# Fitting a minibinder to a MOSC domain protein

The target is a MOSC domain-containing protein from Nitrospirota, possibly one domain of a longer chain. Its binding site is made mostly of loops, with some strand and helix, and mixes charged side chains with nonpolar ones.

Target sequence: MKKQKKETGRVVAVCRSPTAGLLKQPEDRILIGRYGVEGDAHAGPKRRSRRTGLVKRNDRQISVVAKEVIDDLQRRFGIAIPHGGFGENILVEGIGDLSNLSEGDQLSFESGVVVEVTEQNEPCANLNVWHKRVLYEVMGKRGIVGVVKKGGTLRPGDAVAIKIGRSRRRSP

The binder has 80 residues, forming three helices and a C-terminal tail.

Starting sequence: MTKKEQFLKMKKKLKKLKKILNKLRDKAEKSGDEDDGKVYRKFKRYVLKLKIRVKKEFGFEEAKDVLAMMYADGSSDDGY

Modelled complex:
């Protein structure tokens, strides 16, 4: 039995941090530049691989997390996870838990911002700061990372929709 | 096959797949080739699906065991 997904949702929070680490700070708005969120530690054209030490194209310019996943954890474990607590630049709701997004799919925002998904974000052990079970509970639905296709300003309340990538889209 | 035997078989499979995944990642990063990158990311998605199956089929303690094995050398820092 297949569940219908909502096509349109909204931005709950926008966050950034000038330093690497788990937490990002919620803001009234963020500016999406050519290579990610301006002022965010993960923005830029390149990134260094932790495994090899090699510098490579930055395929993780933007991080997006679903509020539904956060809410479920808070309810089930009686914990509080602040906005930016999963390291997300963008917290969204109303478009599911993001677990069905794949490379090439896009998030399109009413402001004109477009983020193209590069991969499902892997859970990091740092998430267990919130609760020892968090890493295991969010496997497969920890959010997505992606690259900027169209920049602009994002604010809480902005609409967002999923746009399935051309290679995955079925045509009647 | 017992549930315990099924779990141990899946865990051994994932251990082998981790080695392959690391080789694919190293190749893609050393070459800088987009096609190598696509091969790596596709395989990573496959491995992720198997990890999710462990959680669904065997429960929390088994999933925790698999994750500890998969991340034993710190190589899982591909997260954001």
């Amino acid at each position: 039995m297949k569940k219908q997904k909502k096509e349109t949702g909204r931005v709950v929070a926008v966050c950034r941090s000038p330093t690497a680490g788990l937490l990002k700070q919620p803001e009234d708005r963020i500016l999406i530049g050519r290579y990610g969120v301006e002022g965010d530690a993960h923005a830029g054209p390149k990134r260094r691989s932790r495994r090899t030490g090699l510098v490579k194209r930055n395929d993780r310019q933007i991080s997006v997390v679903a509020k539904e996943v956060i809410d479920d954890l808070q309810r089930r474990f009686g914990i509080a996870i602040p906005h930016g607590g999963f390291g997300e630049n963008i917290l969204v709701e109303g478009i599911g838990d993001l677990s069905n997004l794949s490379e090439g799919d896009q998030l399109s925002f009413e402001s004109g911002v477009v983020v193209e998904v590069t991969e499902q974000n892997e859970p990091c052990a740092n998430l267990n700061v919130w609760h020892k079970r968090v890493l295991y509970e969010v496997m497969g639905k920890r959010g997505i990372v992606g690259v900027v296709k169209k920049g602009g300003t994002l604010r809480p309340g902005d609409a967002v929709a999923i746009k399935i990538g051309r290679s995955r889209r079925r045509s009647p | 096959m017992t549930k315990k035997e099924q779990f141990l078989k899946m865990k051994k499979k994932l251990k082998k797949l981790k080695k392959i995944l690391n080789k694919l990642r190293d190749k893609a990063e050393k070459s800088g080739d987009e096609d190598d990158g696509k091969v790596y990311r596709k395989f990573k998605r496959y491995v992720l699906k198997l990890k999710i199956r462990v959680k669904k089929e065997f429960g929390f303690e088994e999933a925790k065991d698999v994750l500890a094995m998969m991340y034993a050398d710190g190589s899982s820092d591909d997260g954001y």

All structures and binding outcomes here come from computation, not from measurement. Each design applies one or more mutations to the best binder so far, called the working design, and is compared with it.

## The tail and helix 2

Y80->F, at the tip of the tail, leaves the binder's predicted hold about as it was. Tyrosine lies against target K24, H42, R60, I62, S63 and V145 and hydrogen-bonds to N89, whereas phenylalanine keeps only target H42. The contacts do not explain why losing so much costs so little. Y80 stays.

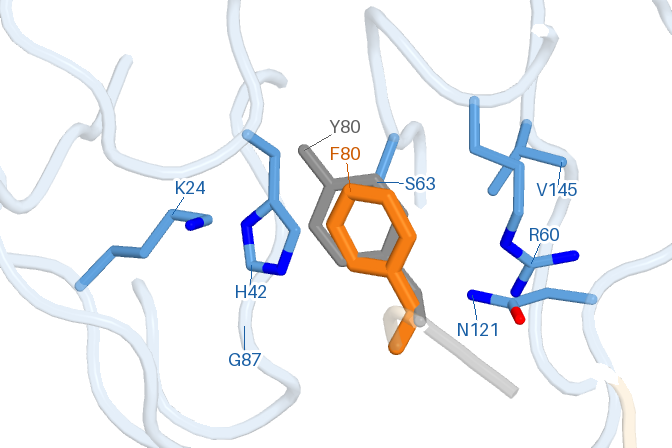
Y80->F, with the old side chain gray, the new one orange, and target residues including K24, H42 and V145 blue. The close-ups each come from a single predicted structure, whose polar contacts are dashed; only those that persist from model to model count as bonds in the text.

With K55->R in helix 2, modelled binding appears essentially unaffected. Lysine rests on target Y136 and E137 and hydrogen-bonds to their backbone. Arginine makes similar bonds and reaches target M139, so one long cation seems to substitute for the other. The working design keeps lysine.

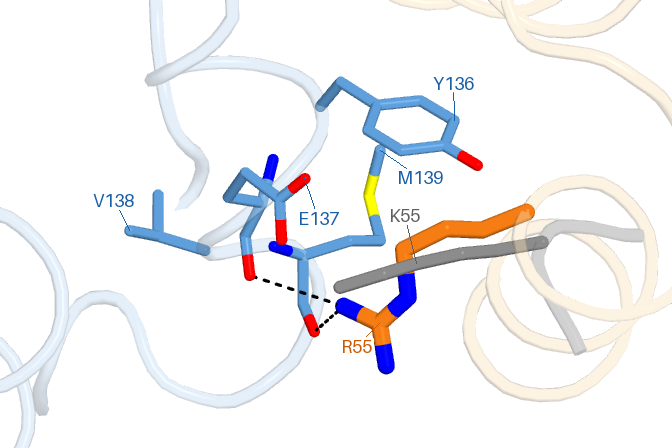
K55->R beside target Y136, E137 and M139.

In predicted binding, the R41->L variant is impaired. This helix 2 arginine forms a salt bridge with target E103. Leucine still touches that residue and adds target E119, but it cannot pair with either carboxylate, which probably explains the loss. R41 stays.

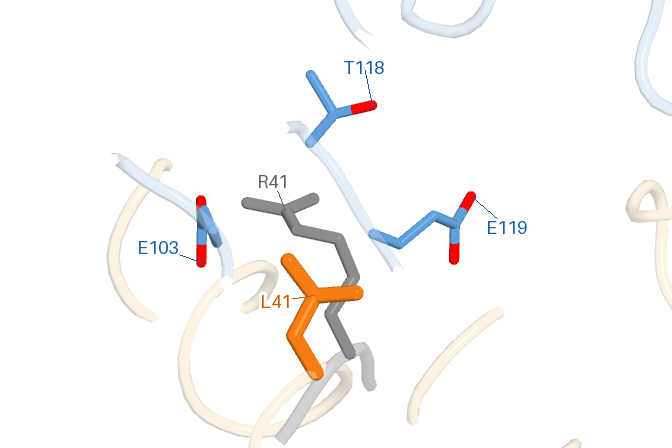
R41->L with target E103, T118 and E119.

## Helix 3 and neighboring segments

K64->S, in helix 3, is computed to be roughly affinity-neutral. Neither lysine nor serine makes lasting contact with the target, so the position seems to matter little to the interface, despite small contact shifts elsewhere. The mutation is not kept.

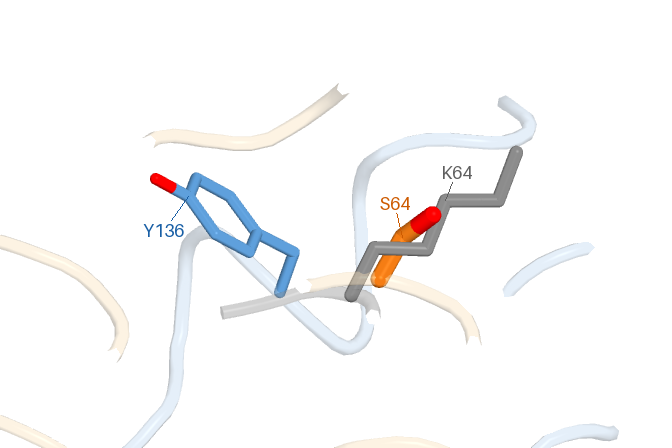
K64->S shown with target Y136.

L48->I/F60->M leaves the predicted hold far looser and is discarded. In the working design, L48 of helix 2 sits against target G140, and F60 of helix 3 against target R133 and Y136. The variant cannot be placed reliably on the target. Branching nearer the backbone at 48 or losing the ring at 60 could spoil the fit, but the effects cannot be separated.

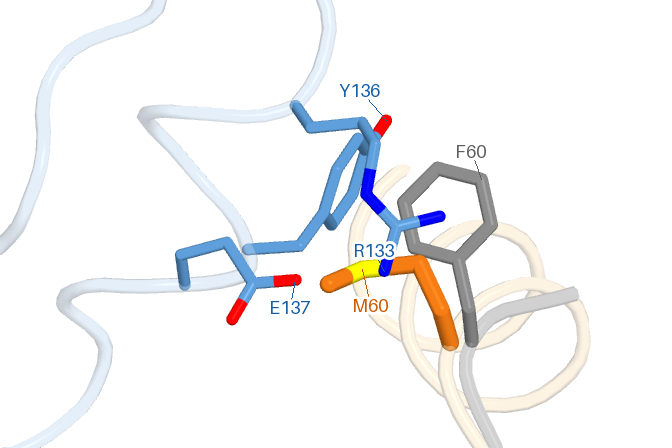
F60->M near target R133, Y136 and E137, with the variant superimposed on the earlier design's pose.

With D78->P in the tail, predicted binding appears much the same. Aspartate only grazes target R60 and N121, while proline leans on target R50. Trading one peripheral contact for another seems to bring no advantage, and D78 remains.

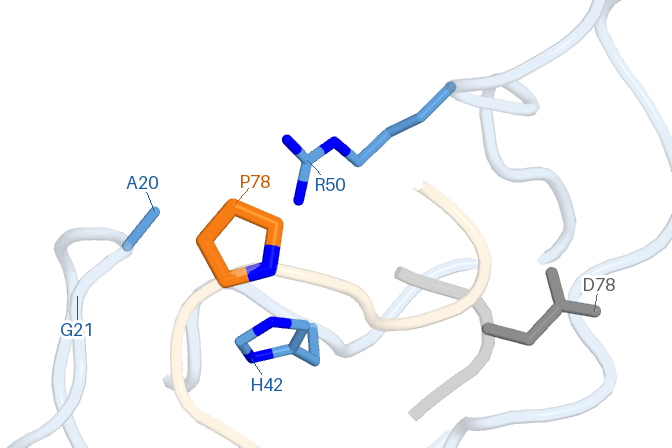
D78->P near target H42 and R50, with the old binder superimposed on the new pose.

The neighboring D77->E variant is about unchanged in computed binding. Aspartate brushes target R50 and R60, and glutamate brushes only R50. The longer side chain keeps the charge but finds no firm partner, and it is not carried forward.

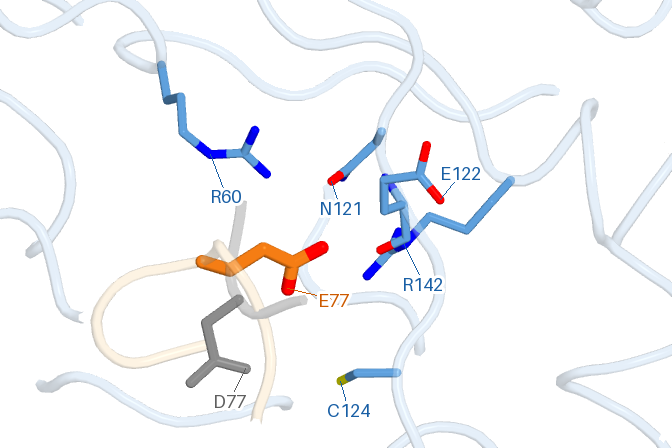
D77->E with target R60, N121 and R142, the old binder overlaid on the new pose.

## Around target R133 and Y136

A63->E, in helix 3, is predicted to reduce affinity sharply. Alanine lightly touches target Y136, whereas glutamate forms a salt bridge with target R133. Although some new packing appears elsewhere, binder K55, F60 and L67 lose their packing against target E137, R133 and M139, respectively. The bridge may come at the price of displacing the surrounding interface. A63 stays.

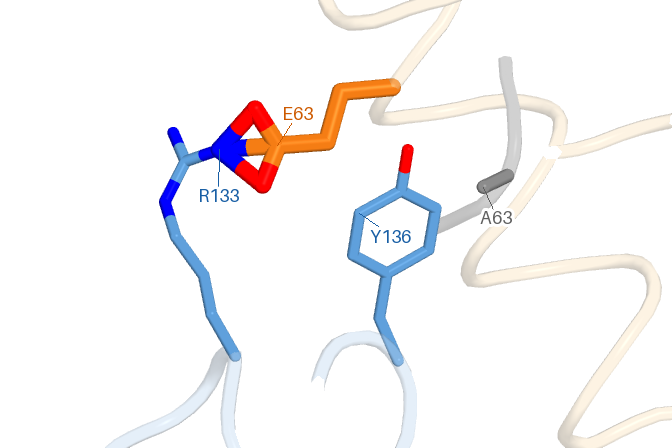
A63->E beside target R133 and Y136, with the old binder overlaid on the new pose.

F60->V loosens the binder's modelled hold. The phenylalanine ring spans target R133 and Y136, while the shorter valine meets only target E137. New salt bridges elsewhere, including binder E61 with target R133, apparently fail to make up for the ring, and the mutation is dropped.

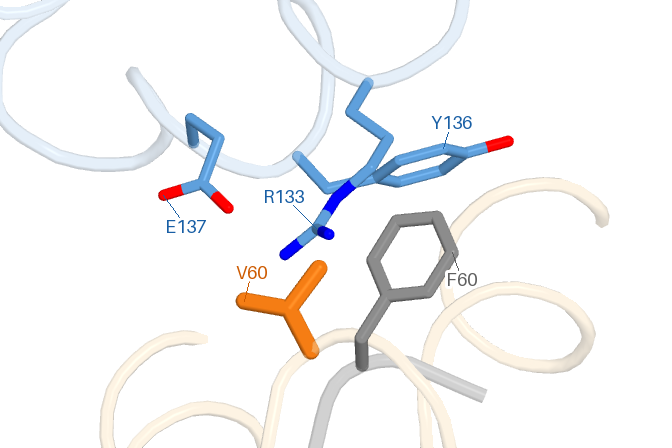
F60->V with target R133, Y136 and E137.

In the presence of F60->Y, predicted binding appears enhanced. Tyrosine preserves the packing against target R133 and Y136, and its backbone gains a hydrogen bond to Y136. An aromatic ring with a polar tip plausibly suits this partly charged surface. The working design now carries Y60.

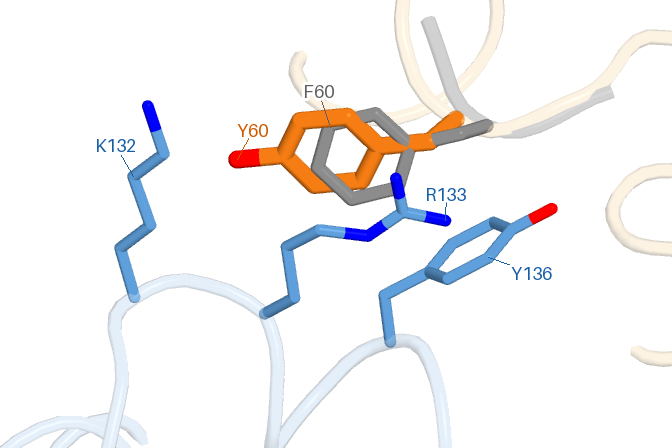
F60->Y with target K132, R133 and Y136.

The G59->L variant, in the loop before helix 3, is impaired in computed binding. Glycine skims target Y136, and leucine makes no persistent contact. That small difference explains little, though the turn may need a backbone shape that glycine adopts more easily. G59 stays.

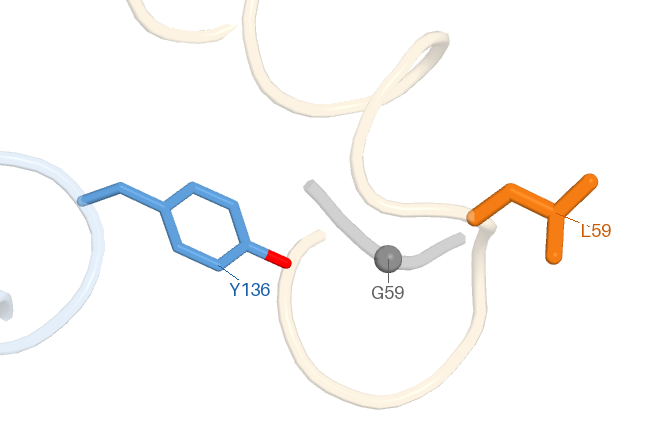
G59->L shown with target Y136.

## The tail tip and the acidic patch

Y80->L is about affinity-neutral in the prediction. In the current working design, tyrosine contacts target K24, H42, S63 and V145, with hydrogen bonds to R60 and R142. Leucine instead settles against target L22 and C124, its backbone bonding to G21 and H42. The tail seems to have alternative resting places of similar value, and Y80 is retained.

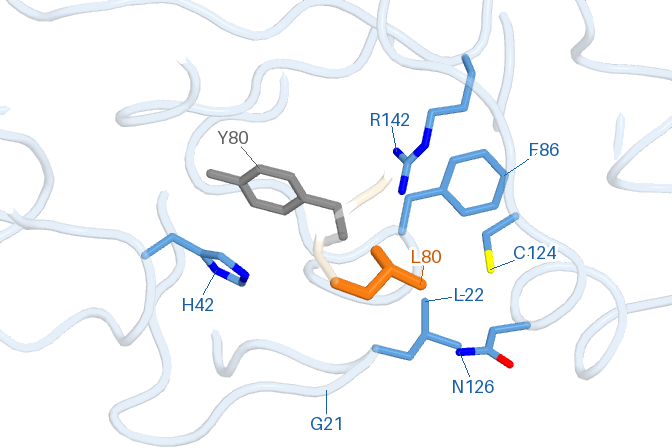
Y80->L among target G21, L22, H42 and C124.

R41->H leaves the predicted grip looser. The salt bridge to target E103 disappears, and histidine only just reaches target D59, E103, T118 and E119. Histidine is shorter than arginine and mostly uncharged at neutral pH. Together with the leucine result, this suggests that the acidic patch needs a long, positive side chain, and R41 remains.

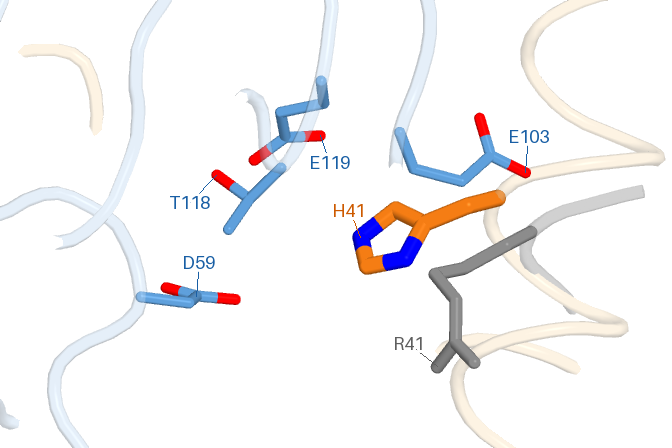
R41->H facing target D59, E103, T118 and E119.

## Target M139 and the flanking surfaces

With I52->E in helix 2, modelled binding appears greatly diminished. Isoleucine rests against target G140, next to M139, while the variant has no dependable bound arrangement to inspect. A likely cause is the cost of stripping water from a carboxylate to put it against an uncharged surface. The mutation is rejected.

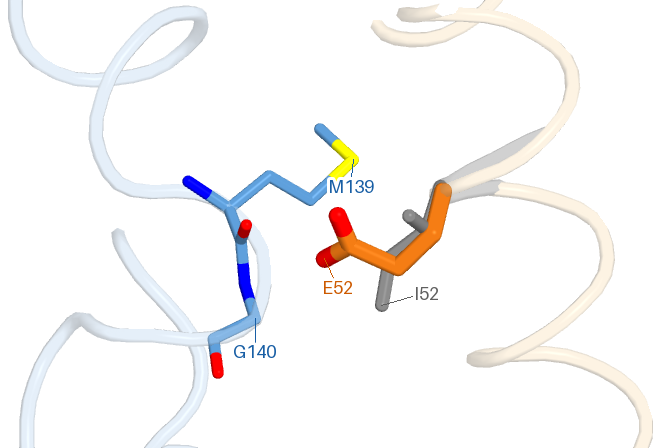
I52->E near target M139 and G140, with the variant superimposed on the earlier design's pose.

In predicted binding, the E29->D/K55->F variant is improved. In helix 1, aspartate keeps glutamate's hydrogen bonds to target S49 and T52 and its salt bridge with target K56. At 55, phenylalanine gives up lysine's side-chain hydrogen bonds, lies against target Y136 and M139, and removes a positive charge near target K141.

Elsewhere, binder R41 gains a salt bridge with target D59, binder R45 bonds to the backbone of target L101, and binder L48 reaches target M139, although binder K51 and L67 lose some packing. The chemistry changes more at 55, but neither mutation is tested alone, so the credit belongs to the pair. Both enter the working design.

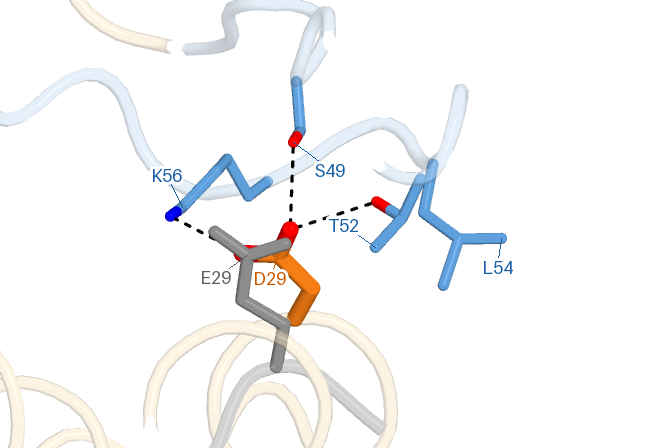
E29->D with target S49, T52, L54 and K56.

K38->E/Y60->H is computed to lower affinity severely, and no trustworthy complex emerges. Beforehand, K38 of helix 2 grazes target E103, while Y60 lies against target R133 and Y136 and bonds to the backbone of target K132. Glutamate might repel target E103, and histidine offers a smaller, more polar ring. Either or both could be responsible, and neither is kept.

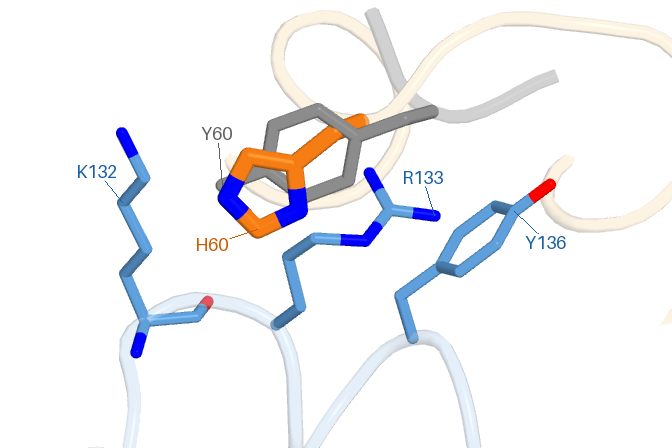
Y60->H with target K132, R133 and Y136.

I52->V tightens the predicted hold. Isoleucine at this stage touches target M139 and G140, and valine, one carbon smaller, touches only M139. Binder Y60 also loses its bond to target K132, and binder D73 its salt bridge with target R51. These losses do not explain the gain, though a smaller side chain that remains nonpolar may seat more comfortably. V52 joins the working design.

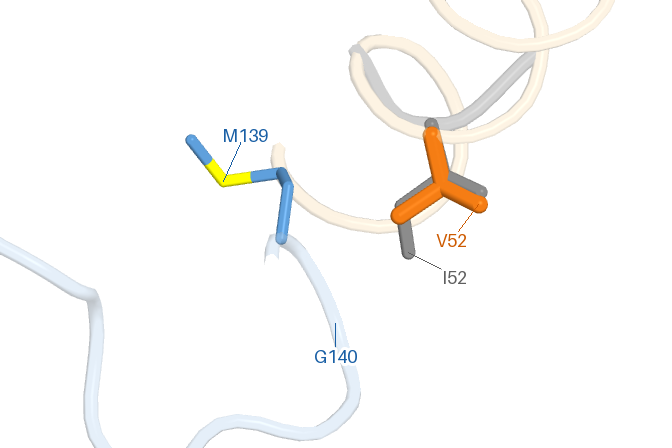
I52->V beside target M139 and G140.

With A63->L/G79->S, computed binding appears diminished. Leucine contacts target Y136 as alanine does, and in the tail, serine meets target C124 where glycine skims N121 and E122. Packing increases elsewhere, but binder R41 loses its salt bridge with target D59. Extra bulk at 63 or reduced flexibility at 79 may shift the binder, and the pair is set aside.

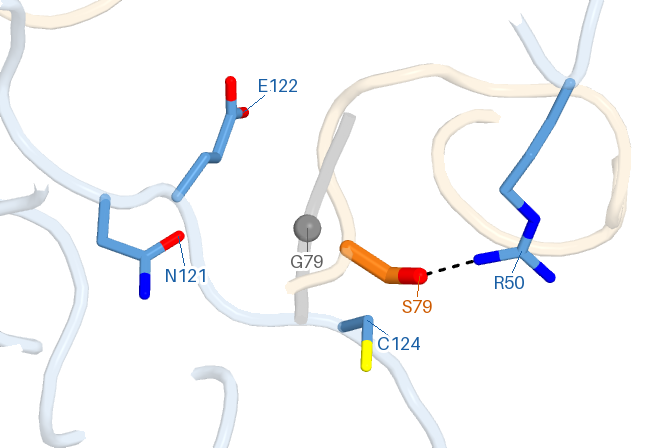
G79->S with target R50, N121, E122 and C124.

## The whole interface

The best design overall carries E29->D/I52->V/K55->F/F60->Y. It is predicted to bind far better than the starting design, and its interface is modelled with confidence.

Final sequence: MTKKEQFLKMKKKLKKLKKILNKLRDKADKSGDEDDGKVYRKFKRYVLKLKVRVFKEFGYEEAKDVLAMMYADGSSDDGY

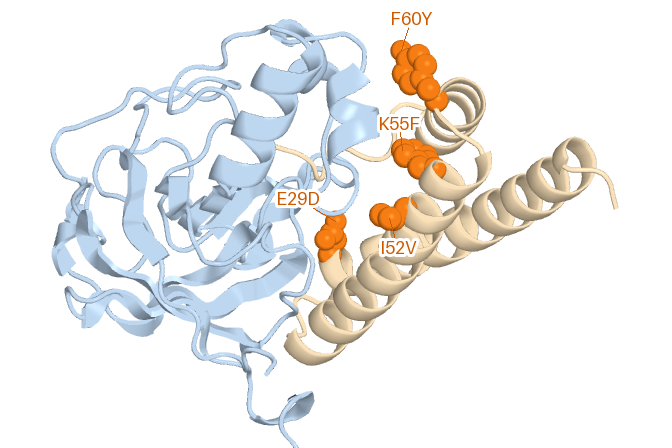
The final complex, with the target pale blue, the binder pale orange, and side chains that differ from the start as orange spheres.

The predictions favor a closely fitted, largely nonpolar surface against target Y136, M139 and G140. Binder L48, V52, F55, Y60 and A63 supply it. Position 60 does best with a large aromatic ring, especially tyrosine, and position 52 with a compact hydrophobic residue. Phenylalanine at 55 is supported only in combination with D29. Alanine at 63 and glycine at 59 are preferred to the larger residues tried, although leucine at 63 is seen only in a pair.

Around that patch, the predictions favor complementary charges. The clearest case is binder R41, whose long cationic side chain pairs with target D59 and E103. Binder K44 and K51 pair with target E119 and E122, while binder D26, D29 and E34 meet target R51, K56 and R57, though none of these pairings is tested in isolation. Position 64 and tail positions 77, 78 and 80 tolerate the substitutions tried, however many contacts they display.

The changes to avoid, as modelled, are glutamate at 52 or 63, a shorter neutral residue at 41, bulk at 59, and loss of the large ring at 60. A new salt bridge appears to be a poor trade when it disturbs the fit around target Y136 and M139.